A binder for this site has a chemical puzzle to solve. Aromatic and aliphatic side chains lie beside charged residues and loops of exposed backbone, so the greasy parts must be covered without leaving polar groups buried and unpaired. The target is a MoaD/ThiS family protein from Aminivibrio, possibly a single domain of it, and the binder is a nanobody. All structures here are models, and every verdict on binding is a prediction drawn from a modeled interface rather than a measurement.

Target sequence: MQYTVRFFGVLAMNLGVTSGEAVVLELPENPVYGDVLDGIRERFAGHIPPSMWDEEAGCLHRGILAFGADGKFLARNRDLPLPGGGEVRFHLPLSGG

Starting nanobody: QVQLQESGGGLVQPGGSLRLSCAASGSISDFLFMGWYRQAPGKQRELVAAISSRDSTAYADSVKGRFTISRDNAKNTVYLQMNSLKPEDTAVYYCTALDEETHVFYWGQGTQVTVSS

Co-folded model of the target and the binder:
Amino acid sequence: MQYTVRFFGVLAMNLGVTSGEAVVLELPENPVYGDVLDGIRERFAGHIPPSMWDEEAGCLHRGILAFGADGKFLARNRDLPLPGGGEVRFHLPLSGG
Amino acid sequence: QVQLQESGGGLVQPGGSLRLSCAASGSISDFLFMGWYRQAPGKQRELVAAISSRDSTAYADSVKGRFTISRDNAKNTVYLQMNSLKPEDTAVYYCTALDEETHVFYWGQGTQVTVSS
Repeated sequence: MQYTVRFFGVLAMNLGVTSGEAVVLELPENPVYGDVLDGIRERFAGHIPPSMWDEEAGCLHRGILAFGADGKFLARNRDLPLPGGGEVRFHLPLSGG
Repeated sequence: QVQLQESGGGLVQPGGSLRLSCAASGSISDFLFMGWYRQAPGKQRELVAAISSRDSTAYADSVKGRFTISRDNAKNTVYLQMNSLKPEDTAVYYCTALDEETHVFYWGQGTQVTVSS
């Protein structure tokens, strides 16, 4: 199935997309958060800086916040159901603005 | 521009408590979320806790059950209640807020928390 994610700020720049741009992933049926994370890794293979990824957890780095359009945070747990609002948004707070 | 002002840091013994405050110059309702990050010497800045405009919260695993984030009714001040403090909680704690329209982060200047006997 198709699913939308968005990356903002430096995350978008690192992945070669525009900040806030809809990125459409091809996921298996009845996806969970881990499928989204795997879809990101496949879509951007070769462009993900090592600092963005946590190989042990199979998730994005712990400084990156995942946030549903329904206003809910997603913890770094691959088994989570997807949030309401039909997409996940990713932010990395940086110092200095 | 939004300005964030932290307060409440200090020196405390292990097992002690501190309450951090962060006041925003604009309305908190204009932010998607506000939160606290910390940075210890030689380490990367890491999430401590965040609270969204819809009161969803996020916590680092290392602080769950000990720290609580909240905000006032006017939604322009966020608090971090830190209980059962440990030496590994020693860091500079930074308040941050994510602007709803621009998706730009604002940061405070940081407040030092030192947990030591």

Numbering runs sequentially along each chain, not by an antibody scheme. At the start, the nanobody's CDR2 loop lies along target residues 70 to 73, its CDR1 residue F33 rests on target L65 and F73, and CDR3 and the nearby framework cover target residues 91 to 95. Each trial mutates the running best, initially this starting design.

## Trial 1

What happens with S to G at position 56 and T to K at position 57, both in CDR2? The nanobody is predicted to bind worse. Its S56 lies against target K72 and hydrogen-bonds to the backbone of F73, while T57 only grazes F73. The variant cannot be placed reliably, but glycine may loosen the loop, or lysine may sit poorly near target K72.

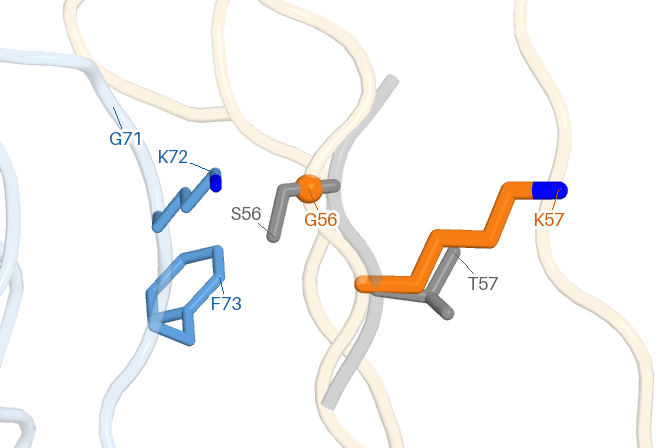
S to G at 56 and T to K at 57 beside target G71, K72 and F73, with old side chains gray, new ones orange and target residues blue. Only one of the repeated predictions is pictured each time, with dashes for its possible hydrogen bonds; some don't hold up in repeat predictions, and the text doesn't count them.

## Trial 2

How does the design take I to Y at position 51 in CDR2 and F to R at position 105 in CDR3? It is predicted to bind far more weakly. Binder I51 hardly reaches the target, whereas F105 covers target H91, L92 and P93. No dependable model emerges; a charge replacing that ring is a plausible cause, though tyrosine could also disturb CDR2.

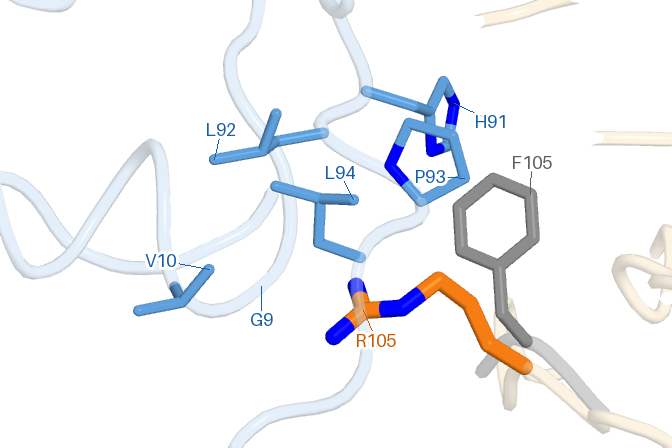
F to R at 105 near target H91, L92 and P93.

## Trial 3

What follows from F to D at position 33, S to D at position 56 and F to M at position 105? Much weaker binding is predicted. The binder gives up rings on both sides of the site, over target L65 and F73 and over H91 to P93, and also changes its contact with K72. Its new placement is uncertain, so the causes cannot be separated.

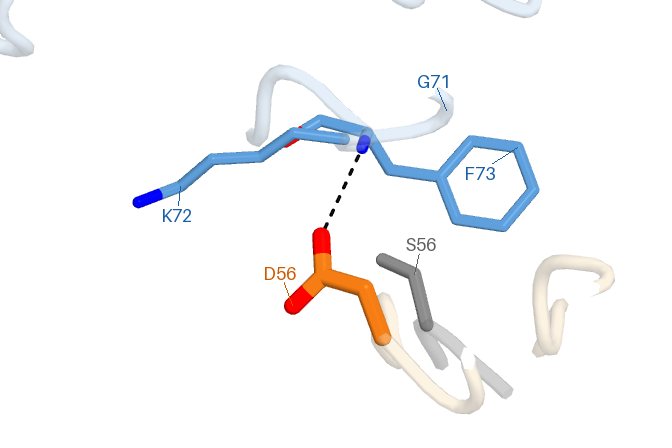
S to D at 56 beside target G71, K72 and F73.

## Trial 4

And F to E at position 33, with L to T at position 98 in CDR3? This variant is predicted to bind far worse. It has no trustworthy pose, but glutamate would bring a charge to target L65 and F73, where shedding water is probably costly. Threonine also offers less reach than the leucine that meets target H91.

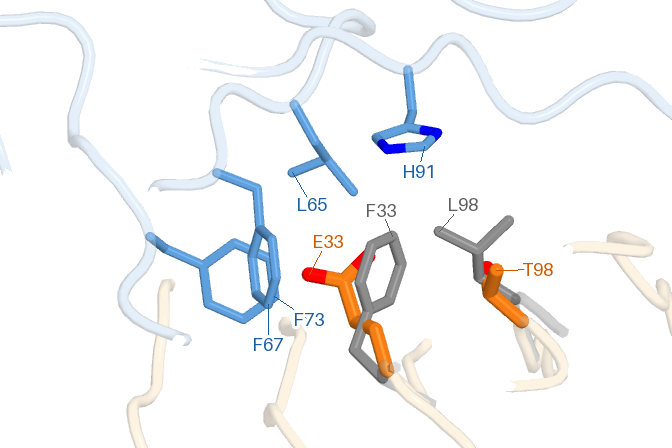
F to E at 33 and L to T at 98, overlaid on the earlier design's pose, with target L65, F67, F73 and H91.

## Trial 5

What about F to L at position 33 and F to Y at position 105? The pair is predicted to bind more weakly. Leucine keeps a greasy group for target L65 and F73, and tyrosine keeps a ring for H91 to P93. The model is too uncertain to explain why such mild mutations fare this way.

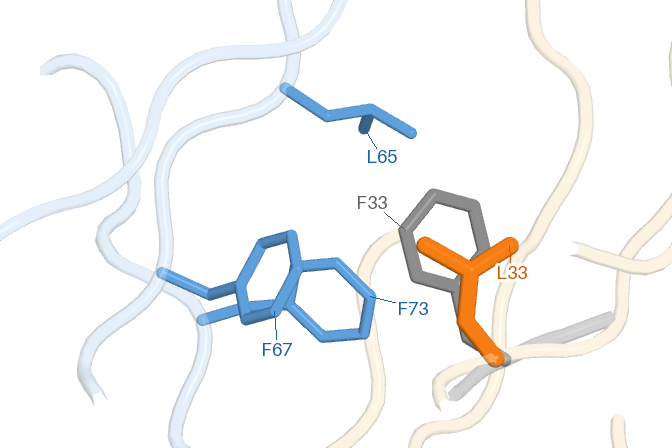
F to L at 33 near target L65, F67 and F73.

## Trial 6

What comes of A to W at position 50 in CDR2 and L to N at position 98? The nanobody is predicted to bind much worse. Its small A50 sits directly against target F73, so tryptophan may simply not fit, while asparagine removes greasy surface facing target H91. Without a reliable structure, both remain inferences.

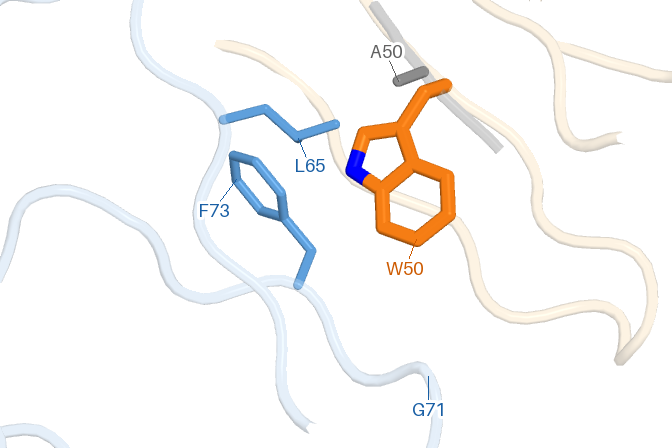
A to W at 50 near target L65, G71 and F73.

## Trial 7

How do L to W at position 32 in CDR1, S to F at position 52 and A to V at position 58 in CDR2 fare? Together they are predicted to bind worse. Binder L32 skims target F67, and A58 touches F73. S52 nestles against both rings and hydrogen-bonds to the backbone of target G71. The new pose is unresolved, but phenylalanine lacks serine's hydroxyl and could crowd that spot.

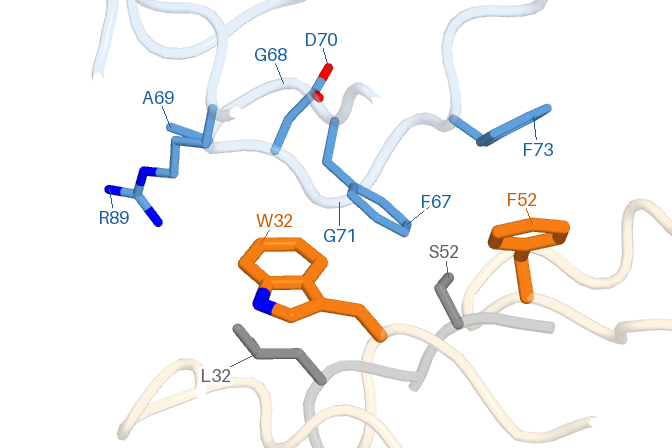
L to W at 32 and S to F at 52 near target F67, G71 and F73.

## Trial 8

What is the effect of A to M at position 58 with F to Y at position 105? The design is predicted to bind about as well as before. Methionine reaches beyond target F73 to L74 and A75. Tyrosine keeps the old ring contacts and adds hydrogen bonds to target H91 and the backbone of L92. These extra contacts bring no net gain, and the running best stays.

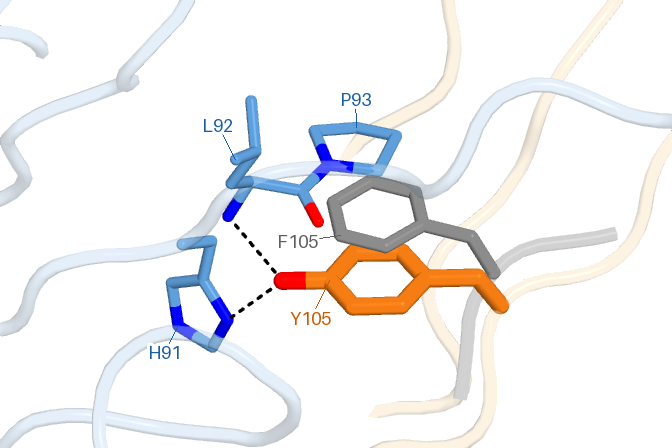
F to Y at 105 beside target H91, L92 and P93.

## Trial 9

What if F to L at position 33 comes with T to N at position 57? Predicted binding is essentially unchanged. Leucine keeps target F73 and trades L65 for F67, while asparagine, like threonine, only brushes F73. Binder L98 gains target F67, but S52 loses it, and R54 loses its hydrogen bond to the backbone of target D70. Position 33 can evidently manage without a ring here.

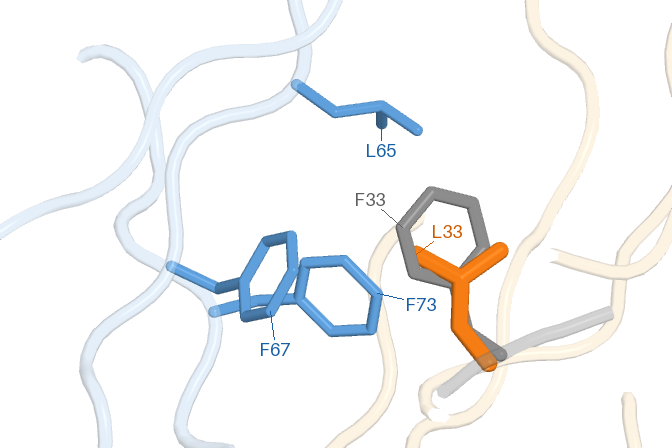
F to L at 33 among target L65, F67 and F73.

## Trial 10

Where do R to H at position 54 in CDR2, T to Y at position 96 in CDR3 and F to V at position 105 lead? The result is predicted to bind more weakly. Binder R54 hydrogen-bonds to the backbone of target D70, and T96 lightly touches P93. The variant's placement is doubtful; valine may be too short to cover target H91 to P93, or tyrosine too large at 96.

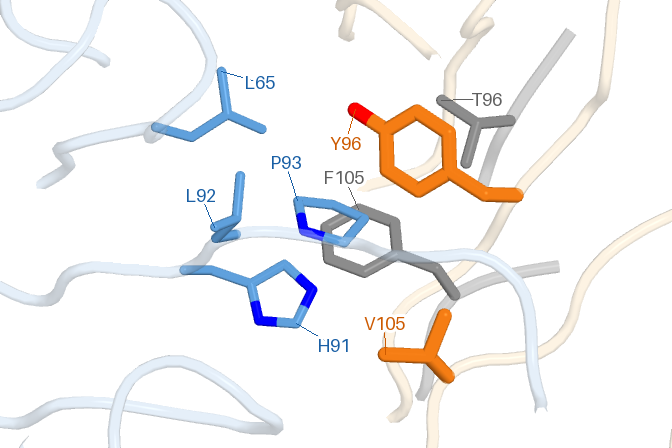
F to V at 105 and T to Y at 96 near target L65, H91, L92 and P93.

## Trial 11

How does F to N at position 33 combine with S to D at position 56? The nanobody is predicted to bind about equally well. Asparagine keeps target F73 but loses L65. Aspartate lies against target K72 and F73, preserving the hydrogen bond to the F73 backbone. Binder S52 leaves target F67, while L98 and E100 reach it and Y37 settles against G63, perhaps compensating. A neutral polar residue is thus tolerable at 33 in this pairing.

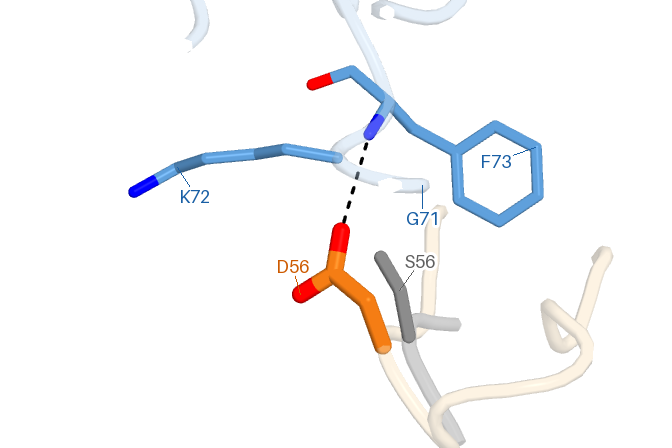
S to D at 56 with target G71, K72 and F73.

## Trial 12

What about F to D at position 33 alongside S to G at position 52? Far weaker binding is predicted. No pose is credible, and glycine strips away the side chain beside target G71 and F73. Still, every variant with an acid at 33 has fared much worse, while the asparagine variant holds level. That suggests charge is the trouble near target L65 and F73, although no trial isolates it.

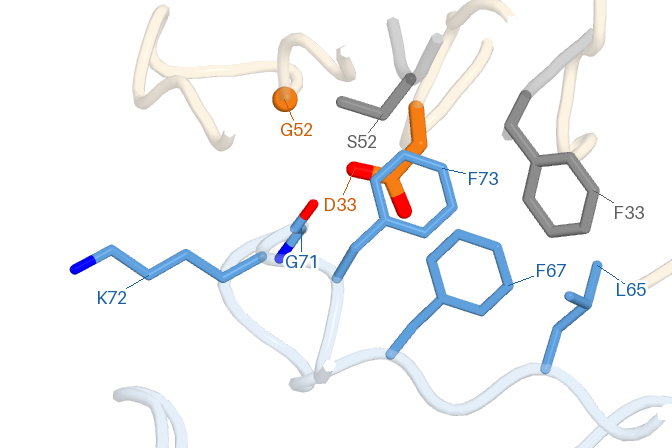
F to D at 33 and S to G at 52 near target L65, F67, G71 and F73.

## Trial 13

What do F to Y at position 33 and L to F at position 98 do? The variant is predicted to bind much as the running best does. Tyrosine retains target L65 and F73, reaches P93 and hydrogen-bonds to H91. Phenylalanine adds target F8 to H91. Binder A50 also gains target L65, and E100 forms a salt bridge with R89. The contacts do not explain the lack of improvement, and the starting design remains the running best.

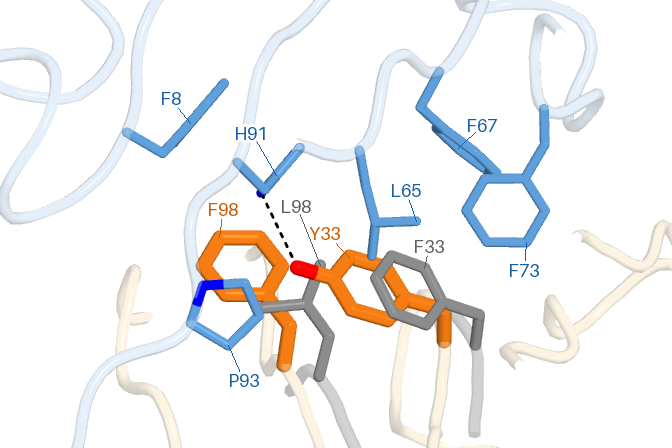
F to Y at 33 and L to F at 98 among target F8, L65, F73, H91 and P93.

## Trial 14

How does CDR2 respond to S to W at position 52 and T to M at position 57? The design is predicted to bind worse. Its structure is uncertain, but binder T57 is peripheral, whereas S52 is tucked against target F67, G71 and F73. Variants with phenylalanine, glycine and tryptophan at 52 have all lost ground, suggesting that serine's size and hydrogen bonding both matter.

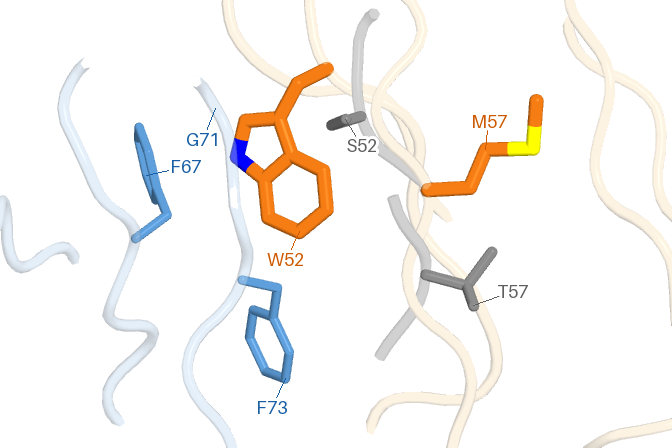
S to W at 52 and T to M at 57 near target F67, G71 and F73.

## Trial 15

What results from D to R at position 30 in CDR1 and A to I at position 58? The nanobody is predicted to bind better, and both mutations enter the running best. Neither residue at 30 makes a lasting target contact. Isoleucine meets target F73 as alanine does, with more greasy surface to offer. That is the likelier explanation, though an indirect effect of the charge reversal is possible.

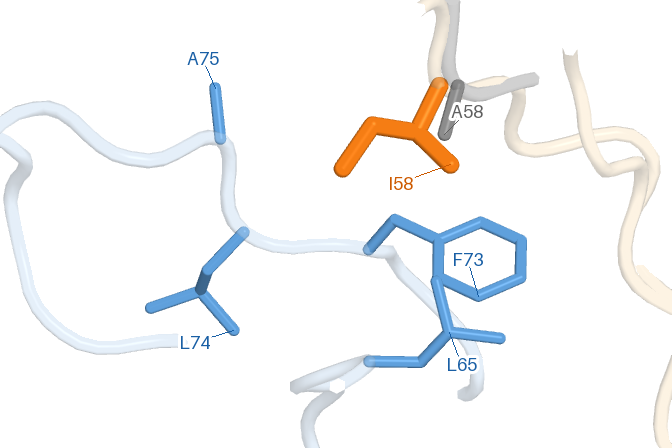
A to I at 58 beside target L65, F73, L74 and A75.

## Trial 16

What happens with A to K at position 50 and S to I at position 56? This design is predicted to bind far more weakly. It yields no reliable pose. Lysine, like tryptophan earlier, probably overfills the space against target F73. Isoleucine removes the polar side chain where the binder hydrogen-bonds to the F73 backbone.

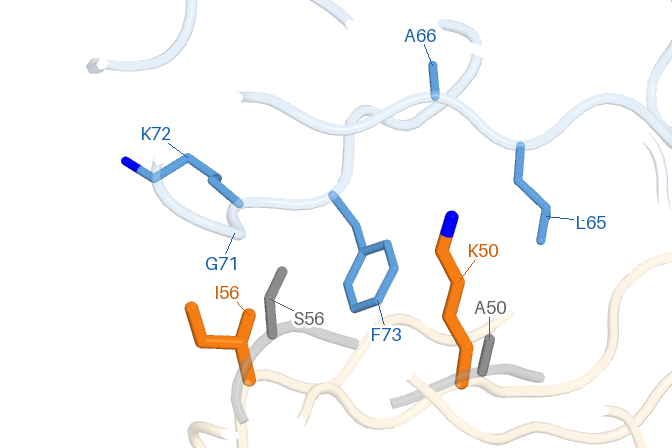
S to I at 56 and A to K at 50 near target L65, K72 and F73.

## Trial 17

And L to S at position 32 with R to V at position 54? The variant is predicted to bind more tightly and becomes the running best. Serine touches target F67, as leucine does. Arginine, which by now only grazes target D70 and G71, gives way to a valine resting on G71, while binder F105 loses target L92. A compact side chain may sit more snugly on the glycine, but the credit belongs to the pair.

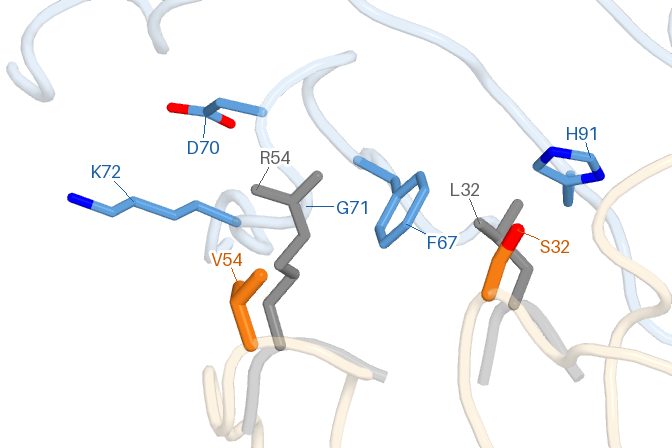
R to V at 54 and L to S at 32 with target F67, D70 and G71.

## Trial 18

What about S to T at position 32 and I to V at position 58? The nanobody is predicted to bind worse, so the running best stands. Threonine keeps serine's contact with target F67. Isoleucine spans target F73 and A75 in the running best, but valine reaches only F73. Lost reach may explain this, although methionine's greater length earlier brings no gain, so shape probably counts too.

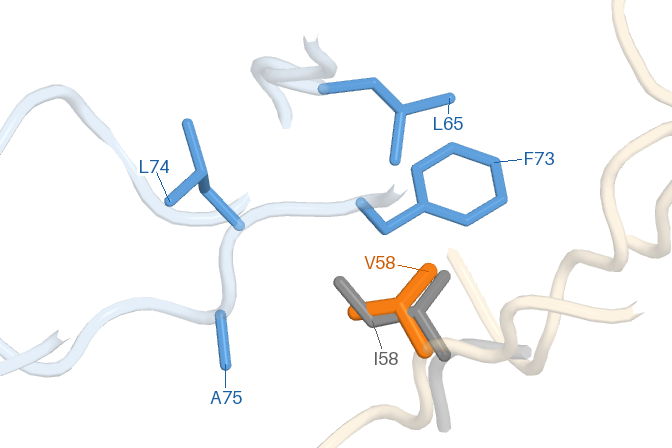
I to V at 58 beside target F73, L74 and A75.

## Trial 19

How does CDR3 take L to H at position 98, H to D at position 103 and F to Y at position 105? The design is predicted to bind more tightly, and all three mutations are kept. H98 preserves the contact with target H91. D103 trades contacts with target F8 and H91 for a hydrogen bond to S19. Y105 still covers target H91 and P93 and now hydrogen-bonds to H91.

Meanwhile, binder F33 exchanges target F73 for H91 and P93, and Y37 hydrogen-bonds to the backbone of G63. Better polar pairing may account for the gain. Tyrosine at 105 brings no improvement in its earlier pairings, so it cannot be credited alone.

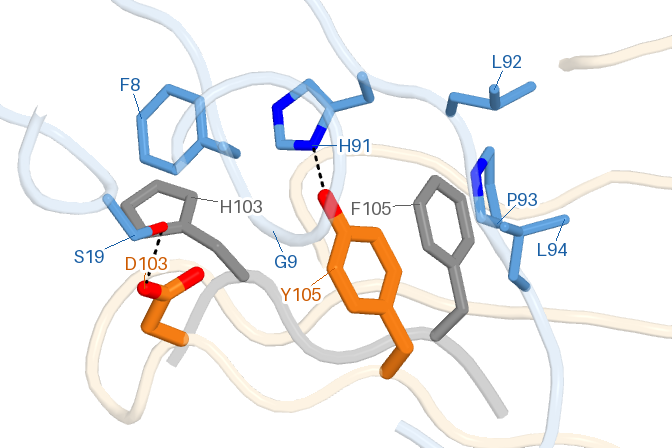
F to Y at 105 and H to D at 103 with target F8, S19, H91 and P93.

## What this target wants

The design from trial 19 is the best overall. It is predicted to bind far better than the start, with a confidently modeled interface, and carries R30, S32, V54, I58, H98, D103 and Y105.

Final nanobody: QVQLQESGGGLVQPGGSLRLSCAASGSISRFSFMGWYRQAPGKQRELVAAISSVDSTIYADSVKGRFTISRDNAKNTVYLQMNSLKPEDTAVYYCTAHDEETDVYYWGQGTQVTVSS

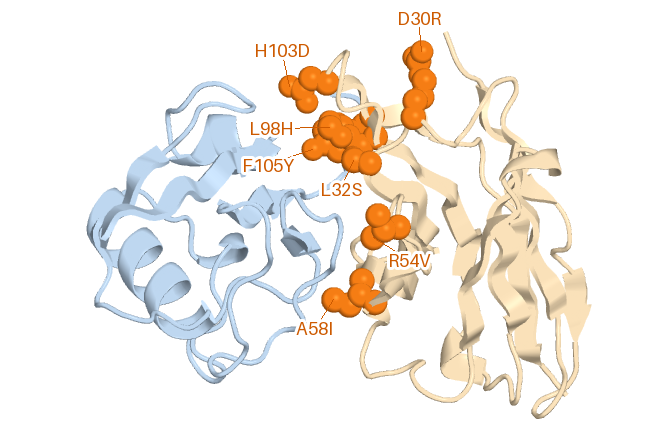
The final complex, with the target pale blue, the binder pale orange and side chains that differ from the start shown as orange spheres.

Around target G71 to F73, the predictions favor a close-fitting CDR2: small alanine at 50, serine at 52 and a small polar residue at 56, the last two hydrogen-bonding to target backbone. Valine at 54 and isoleucine at 58 supply compact greasy surfaces. In CDR1, the best design sets serine at 32 against target F67, and an uncharged residue at 33, here phenylalanine, against L65, F67, H91 and P93.

Around target H91 to S95, the predictions favor rings: histidine at 98, tyrosine at 105, and the untested framework residues Y37 and W107. At the rim, binder E100 pairs with target R89, and D103 with S19.

Since the mutations all come in groups, the warnings are inferences. The predictions argue against acids at 33, bulk at 50, bulk or glycine at 52, threonine or asparagine at 98, and losing the ring at 105. They also show that a variant can gain contacts without being expected to bind any better.